The target is the RQC P-site tRNA stabilizing factor from Synergistales.

Target sequence: MAIRLDKFLKLARLVKRRTVAQEMVEAGAVRIDGRKVKPSSDVKVGSTLEVAFPRRLLVVEVLVDEEAVLKRRGCEPYRLIEDKRVNPETKLWDR

Starting binder sequence: GEDEDSEEELLRGTRKILAFRRTLKLKIKTSSGKKAKKYKNLLRLFQSMTLHLLFANIEELMKQLQ

The two are predicted to dock like this:
């Protein structure tokens, strides 16, 4: 059983809009089990997602991979593994 | 809060990153000679960068396309 990554991100409320989910995945902000992925990549129970925000990295374990279950009130779509701050102050152009 | 602000920053940053990638690929296709080589090198750099580096440098990267 599997669900598209972009749909999971929206239904799990990691992002509000599906187009945002698609854009963040295309930009490289999400990895599944340490690998680069596409918006259409499969997500399944037990997968580890890394979701990069500008100043934070979230690491979650997927608990639900069925759309109908994800849409139910009170669904717990993932378990938070890590929530750490990241400071991207590396500059490529010094001059 | 910060979590909500981080999602909004993510939206803005990812849109800039995607726009940069699309514009860069177009410039590679429409340029020749040294300009095309410069843009290709920039694409390789972009593809090697982590997301944190992309967020930190996206404004400078976009200036390289101007």
């Amino acid at each position: 059983m599997a669900i598209r990554l972009d749909k999971f991100l929206k239904l799990a409320r990691l992002v509000k809009r599906r187009t945002v989910a698609q854009e963040m995945v295309e930009a490289g902000a999400v990895r599944i089990d340490g690998r680069k992925v596409k918006p259409s990549s499969d997500v399944k129970v037990g997968s580890t997602l890394e979701v990069a925000f500008p100043r934070r990295l979230l690491v979650v374990e997927v608990l639900v991979d069925e759309e109908a279950v994800l849409k139910r009130r009170g669904c717990e779509p993932y378990r938070l593994i890590e929530d750490k701050r990241v400071n991207p102050e590396t500059k490529l152009w010094d001059r | 809060g910060e979590d909500e602000d981080s999602e909004e920053e993510l939206l803005r940053g990812t849109r800039k990153i995607l726009a940069f990638r699309r514009t860069l690929k177009l410039k590679i296709k429409t340029s020749s000679g040294k300009k095309a080589k410069k843009y290709k090198n920039l694409l390789r750099l972009f593809q090697s960068m982590t997301l944190h580096l992309l967020f930190a440098n996206i404004e400078e990267l976009m200036k390289q396309l101007q």

All structures and outcomes here are computed, and none has been measured in an experiment.

## Round 1

E7M+M49W+F55V is predicted to be deleterious relative to the starting binder, which serves as the first parent. The edits lie in binder helix 1, a loop and helix 3, respectively. Neither design can be placed reliably on the target, so contacts cannot explain the result, and the parent is kept.

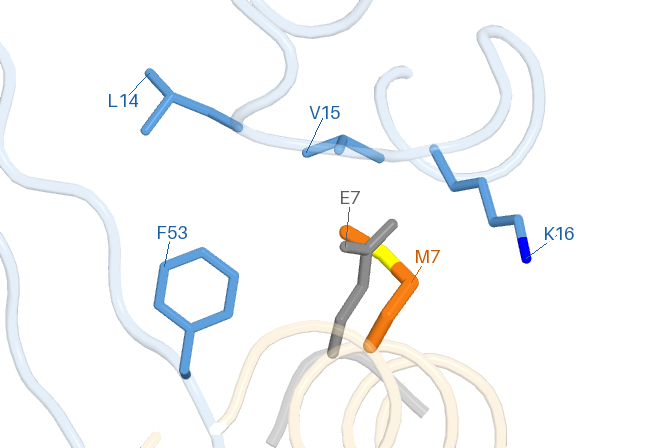
Binder edit E7M is shown with target L14, V15, K16 and F53, with the old side chain in gray, the new one in orange and target residues in blue. Only one of the repeated predictions is pictured each time, with dashes for its possible hydrogen bonds; the text counts only contacts that most of the models share.

## Round 2

The prediction for D3W+R21Y+H52N is deleterious. Two charged residues in helix 1 become aromatic, and a histidine in helix 3 becomes a smaller amide. The binding mode remains unresolved, and the edits are dropped.

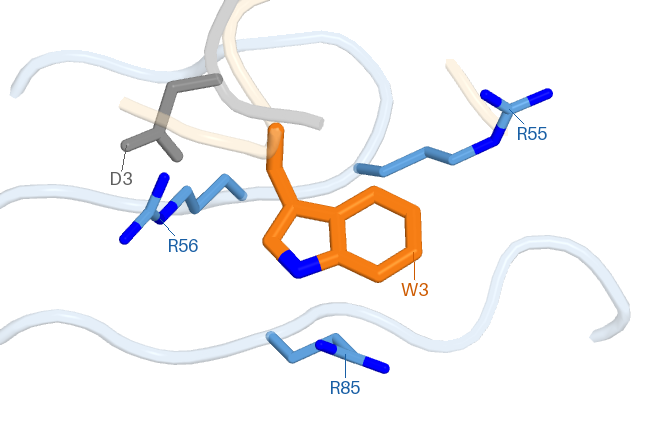
Binder edit D3W is shown with target R55, R56 and R85.

## Round 3

On its own, E7L is predicted to be deleterious. It replaces an acidic side chain in helix 1 with a hydrophobic one, but without a dependable model of the complex, no particular interaction can be blamed.

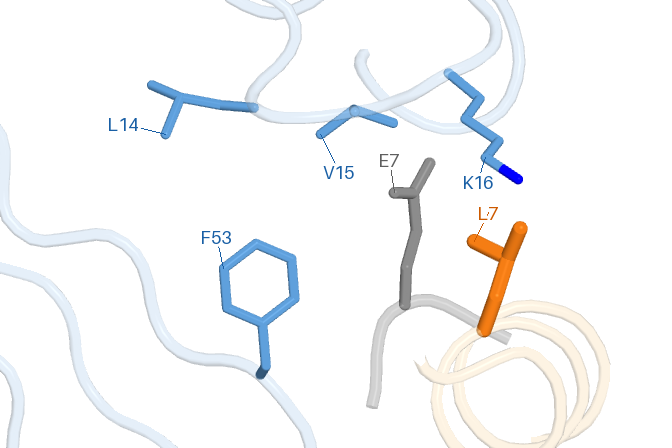
Binder edit E7L appears alongside target L14, V15, K16 and F53.

## Round 4

L18Y is also predicted to be deleterious. With either leucine or the larger aromatic ring at this helix 1 position, the binder has no well-defined placement. The starting sequence remains the parent.

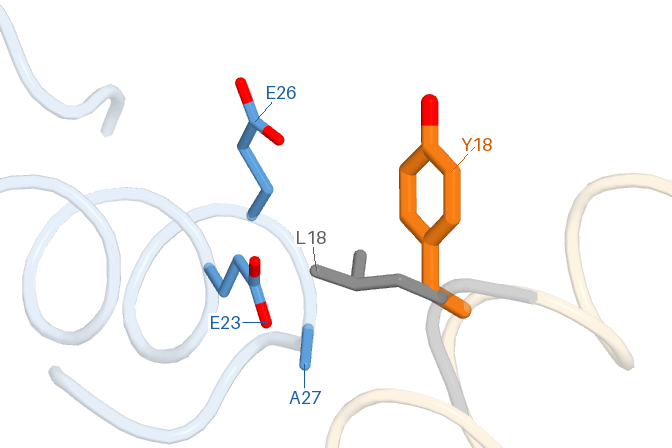
The close-up shows binder edit L18Y with target E23, E26 and A27.

## Round 5

L10T+Q64W is predicted to be strongly beneficial, and this variant becomes the parent. The binder now adopts a defined pose, in which T10 in helix 1 rests against target M24 and P54. Binder W64, in helix 3, makes no consistent contact in this model.

A short side chain may fit against the methionine and proline where leucine would crowd them. The contacts thus point toward position 10, although the two edits are not tested separately.

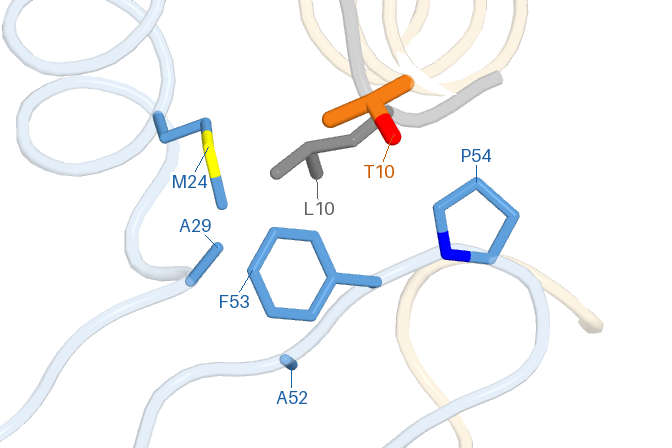
Binder edit L10T is drawn with target M24, A29, A52, F53 and P54.

## Round 6

L51I, in helix 3, is predicted to be beneficial and is carried forward. The leucine touches target A29, R31, E50, A52 and L57, whereas the isoleucine sits on a compact patch of small residues, target G28, A29 and A52. Its branch close to the backbone may suit this shallow surface.

The surrounding interface shifts as well. Binder T14 moves from target E23 to A27, and binder R15 reaches target E23. Binder M49 trades a backbone hydrogen bond with target R31 for contact with target L92, and binder L54 leaves target A29. The benefit may therefore come partly from a reseating of the binder.

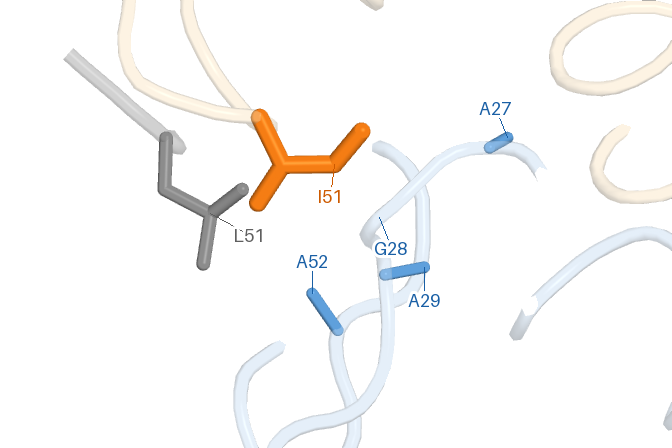
Binder edit L51I is shown with target A27, G28, A29 and A52, with the old binder superimposed on the new pose.

## Round 7

A strongly deleterious effect is predicted for L45Y+F55V. Position 45, in helix 2, has no stable target partner with either residue. In helix 3, F55 lies against target F53 and P54, and valine loses both contacts. Binder H52 also loses its contact with target A52 and its hydrogen bond to the backbone of target F53, while binder L18 separates from target E23.

A new backbone hydrogen bond between binder Q47 and target K36 does not make up the difference. Removal of the aromatic ring is the likelier cause, and the parent is retained.

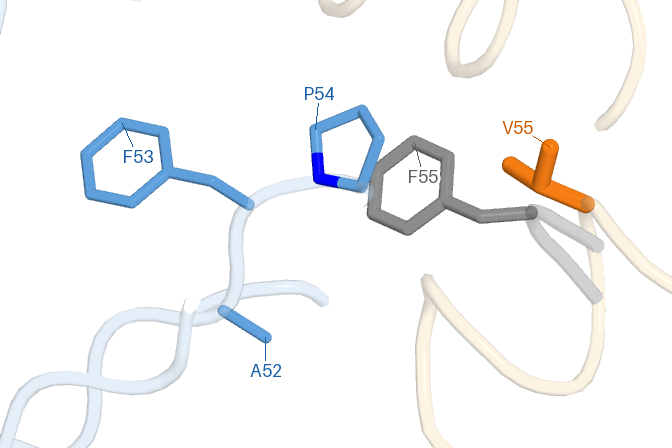
Binder edit F55V appears with target A52, F53 and P54.

## Round 8

L45M is predicted to be essentially neutral and is not adopted. Neither side chain engages the target consistently, which fits the small effect of a conservative exchange in helix 2.

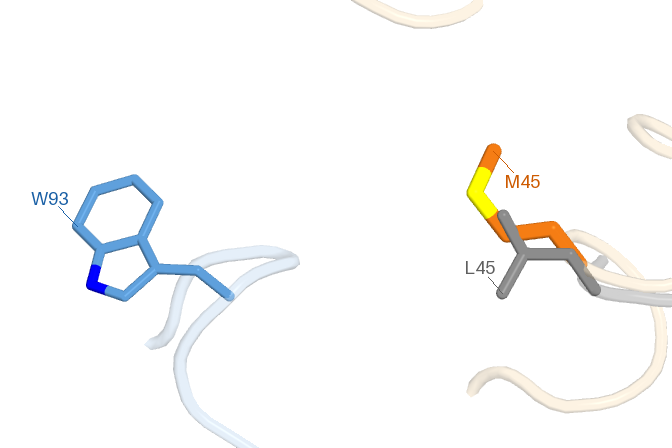
Binder edit L45M is shown with target W93.

## Round 9

For D3E, the prediction is close to neutral. Near the start of helix 1, D3 only grazes target K16, and the longer glutamate forms a salt bridge with it. An ion pair at a helix end may be too mobile and solvated to add much. The parent keeps D3.

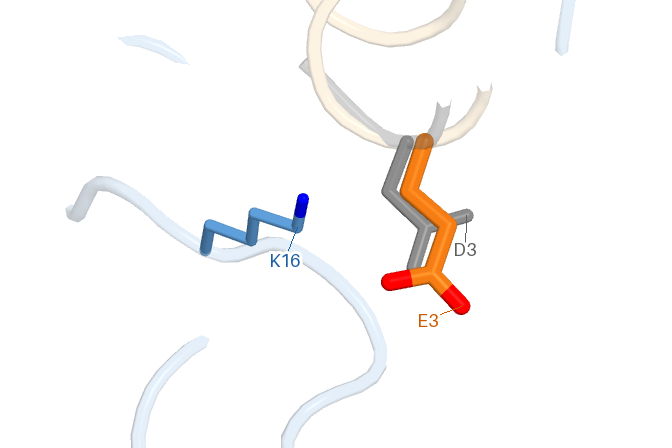
The close-up shows binder edit D3E with target K16.

## Round 10

L11D+H52E is predicted to be strongly deleterious. In the parent, L11 in helix 1 covers target V20. Binder H52, in helix 3, nestles among target A52, L57 and V86 and hydrogen bonds to the backbone of target F53 and R56.

The variant no longer docks in a defined way and is rejected. Both edits bring a carboxylate to a largely nonpolar site, where shedding water is probably costly, and either could be responsible.

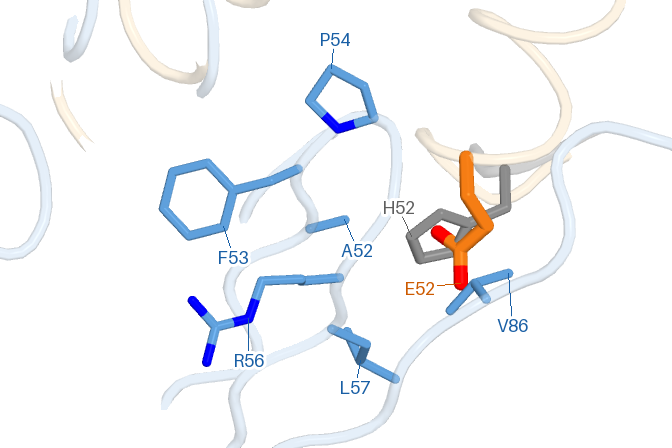
Binder edit H52E is drawn with target A52, F53, P54, R56, L57 and V86.

## Round 11

Together, T14V+N57V is predicted to be about neutral. Valine resembles threonine in shape, and at position 14 it keeps the contacts with target M24 and A27 while adding E23. In helix 3, N57 contacts target L92, whereas V57 merely brushes target T90.

Binder L53 picks up target L92, and binder I51 loses target A52. The hydroxyl at position 14 appears dispensable, but neither edit is carried forward.

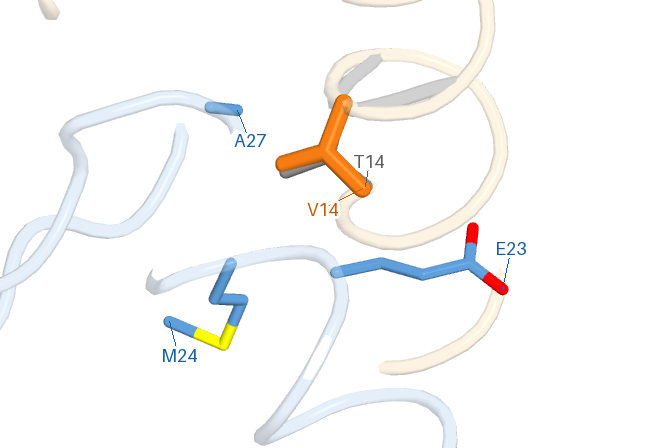
Binder edit T14V is shown with target E23, M24 and A27.

## Round 12

E9R has a roughly neutral predicted effect, and the parent stands. In helix 1, E9 touches target P54 and pairs with target R55, while arginine finds no lasting partner. A salt bridge appears between binder E4 and target K16. It may offset the loss, or the original contacts may simply contribute little.

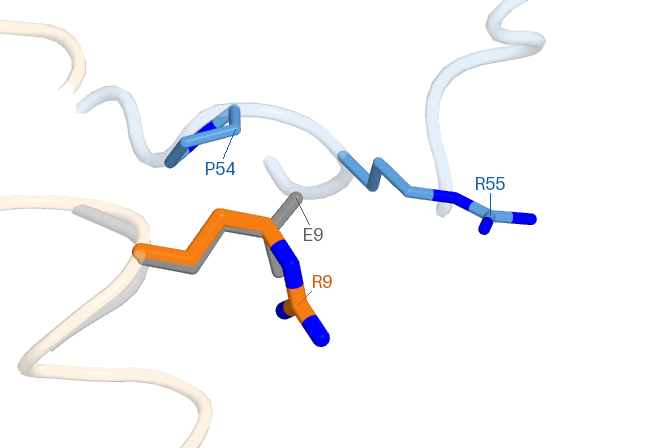
Binder edit E9R appears with target P54 and R55.

## Round 13

T14W+L18M is predicted to be strongly deleterious. These positions lie a turn apart in helix 1 and face a target helix, with T14 against target M24 and A27, and L18 against target E23, E26 and A27. The variant cannot be positioned reliably and is discarded. Tryptophan is plausibly too large for a site that accepts threonine or valine, though a contribution from L18M cannot be excluded.

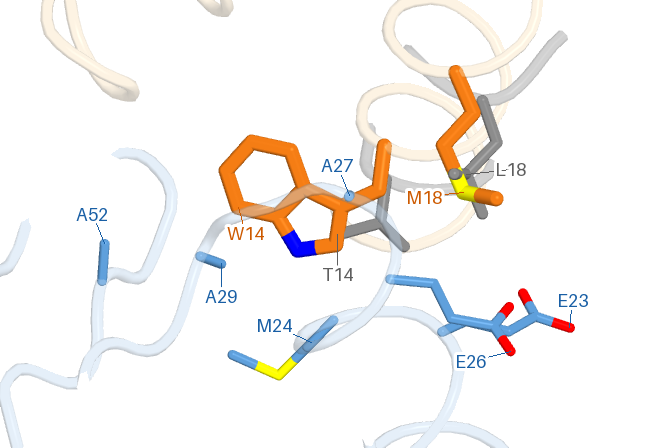
Binder edits T14W+L18M are shown with target E23, M24, E26, A27, A29 and A52.

## Round 14

The combination L45S+N57F+W64I is predicted to be deleterious. Position 45 stays out of the interface. In the current parent, N57 contacts target L92, and W64 now reaches target L92 and W93. Neither replacement holds on to this loop, and binder M49 loses it too.

Elsewhere, binder T14 slides from target M24 and A27 to E23, while binder M49 and I51 gain contacts with target R31 and V30, respectively. Release of the loop may underlie the decline, but no single edit is isolated.

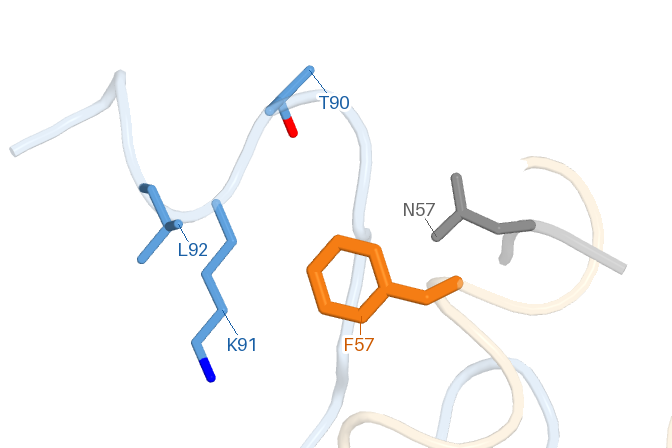
Binder edit N57F is drawn with target T90, K91 and L92.

## Round 15

A deleterious outcome is predicted for E7I+L53W+N57F. Binder E7 hydrogen bonds to the backbone of target K16 and R17, forms a salt bridge with R17, and lies against K16 and V20. Isoleucine retains only the packing against K16, and the salt bridge between binder E8 and target R17 also disappears.

In helix 3, position 53 shifts from target T90 to E89 and position 57 from target L92 to K91, while binder M49 again loses target L92. Lost polar contacts, added bulk beside the target loop, or both could account for the result. The parent is unchanged.

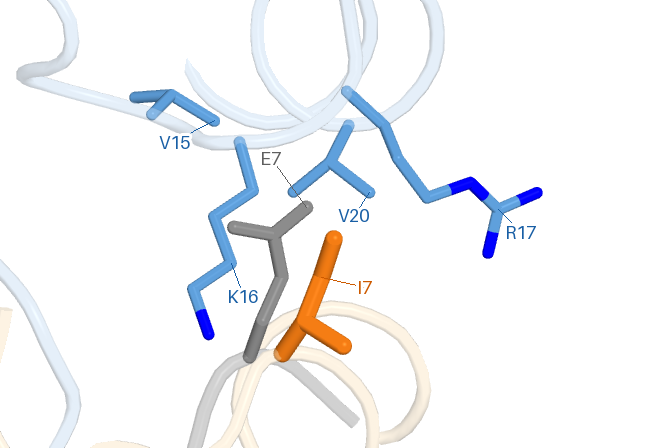
Binder edit E7I is shown with target V15, K16, R17 and V20.

## Round 16

By itself, F55L is predicted to be deleterious. Leucine still reaches target P54 but loses target F53, and binder I51 comes away from target A52. Hydrophobicity alone therefore seems insufficient at position 55, where a flat ring can span both the phenylalanine and the proline. F55 is kept.

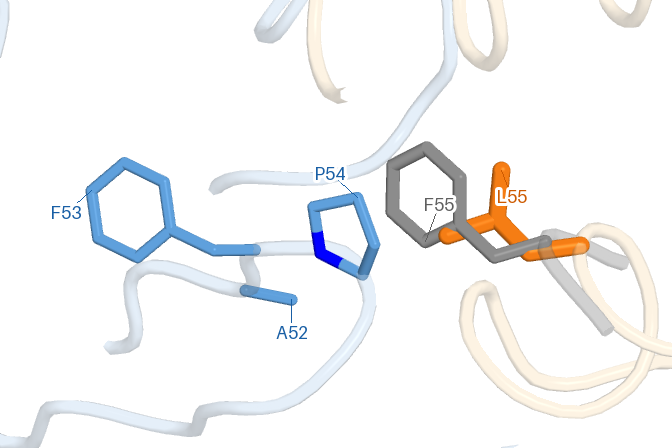
The close-up shows binder edit F55L with target A52, F53 and P54.

## Round 17

L11A+G13L+W64Q is predicted to be beneficial, and all three edits pass into the new parent. Binder A11 preserves the contact with target V20 using a smaller side chain. Binder L13 meets target P54, where glycine has no regular contact. The restored Q64 still touches target W93, though not L92.

Binder E4 gains a salt bridge with target K16, binder T14 moves from target A27 to E23, and binder E9 leaves target P54. Binder R15 approaches the like-charged target R17, a possible cost. Replacing glycine may both stabilize helix 1 and extend the nonpolar interface, but the gain can be assigned only to the set.

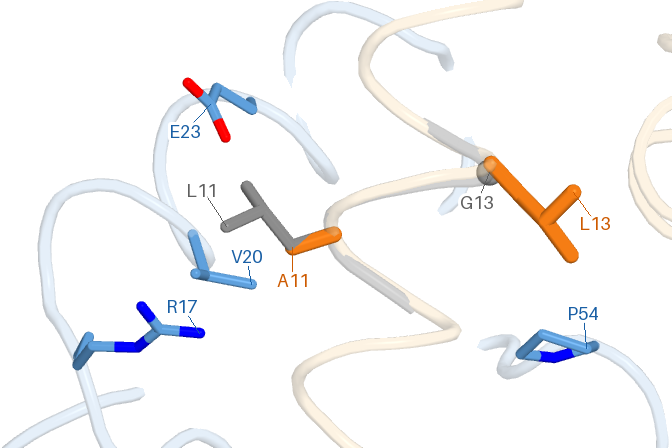
Binder edits L11A+G13L appear with target R17, V20, E23 and P54.

## Round 18

E7R+F55Y is predicted to be approximately neutral and is not retained. Binder R7 gives up the glutamate's hydrogen bonds and salt bridge and lies against the positively charged target K16. The salt bridges from binder E4 and E8 are lost too, although binder R15 moves away from target R17 and binder E9 regains target P54.

Binder Y55 keeps the ring's contacts with target A52, F53 and P54 and adds a hydrogen bond to the A52 backbone. A gain at position 55 may cancel a loss at position 7, or both effects may be small.

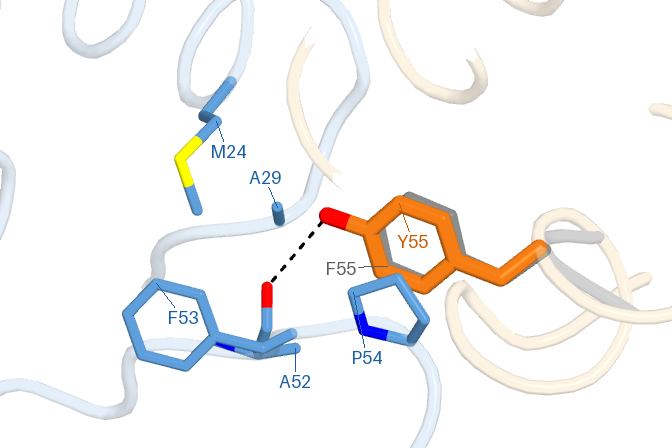
Binder edit F55Y is shown with target M24, A29, A52, F53 and P54.

## Round 19

The predicted effect of E7Y+F55V is strongly deleterious, so the parent stays. Binder Y7 lies along target V15, K16 and V20 and keeps a hydrogen bond to the R17 backbone, but binder positions 7 and 8 both lose their salt bridges to R17. Binder V55 touches only target P54, giving up A52 and F53.

Nearby, binder I51 shifts from target G28 to A27, and binder T10 and H52 gain target F53 and P54, respectively. The result agrees with the other losses of the ring at position 55, although E7Y may share responsibility.

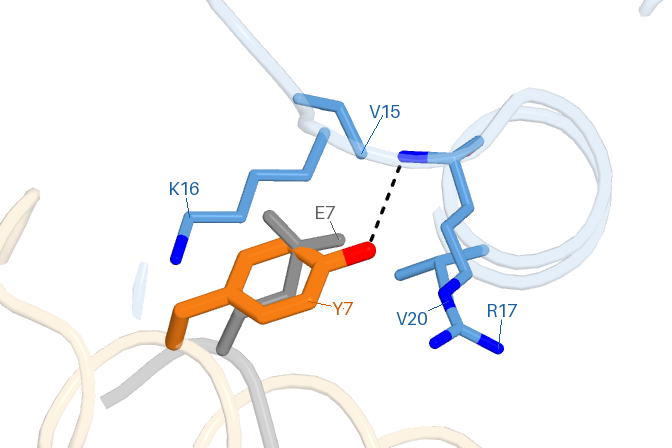
Binder edit E7Y is drawn with target V15, K16, R17 and V20.

## Final design and target preferences

The best design in the series is the round 17 variant. It differs from the start by L10T+L11A+G13L+L51I, ranks far above it, and has a confidently predicted interface.

Final binder sequence: GEDEDSEEETARLTRKILAFRRTLKLKIKTSSGKKAKKYKNLLRLFQSMTIHLLFANIEELMKQLQ

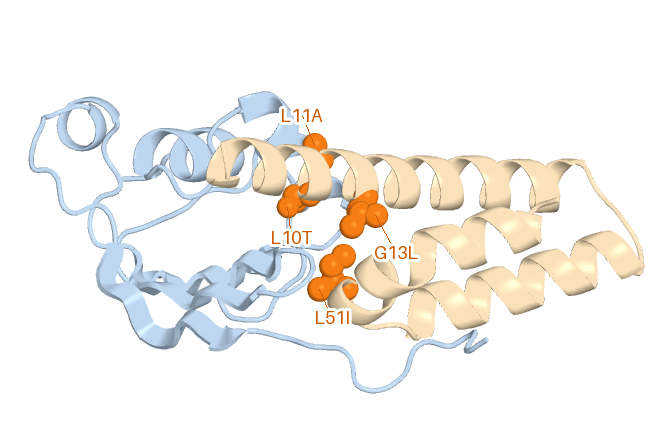
The whole final complex is shown with the target in pale blue, the binder in pale orange and the side chains that differ from the start as orange spheres.

The predictions favor a binder that uses helices 1 and 3 to cover the nonpolar surface around target M24, A29, A52, F53 and P54. In helix 3, they favor isoleucine over leucine at position 51 and an aromatic ring at position 55, both supported by single edits. Histidine at position 52 combines packing with hydrogen bonds to the target backbone and appears worth preserving. Farther along, binder A56 meets target P88, and binder N57, E60, L61 and Q64 gather around target W93.

In helix 1, the evidence comes mostly from combined edits. It favors compact side chains at positions 10, 11 and 14, with leucines at 13 and 18 against target P54 and the target helix, respectively. Binder E4, E7 and E8 complement target K16 and R17, while binder R15 pairs with target E23 and binder R21 hydrogen bonds to the backbone of target E26. Individual peripheral salt bridges seem to matter less than the fit of the central patch.

The predictions disfavor an aliphatic residue at position 55. With less certainty about each edit, they also disfavor acids at 11 and 52, tryptophan at 14, phenylalanine at 57 and hydrophobic replacements for E7.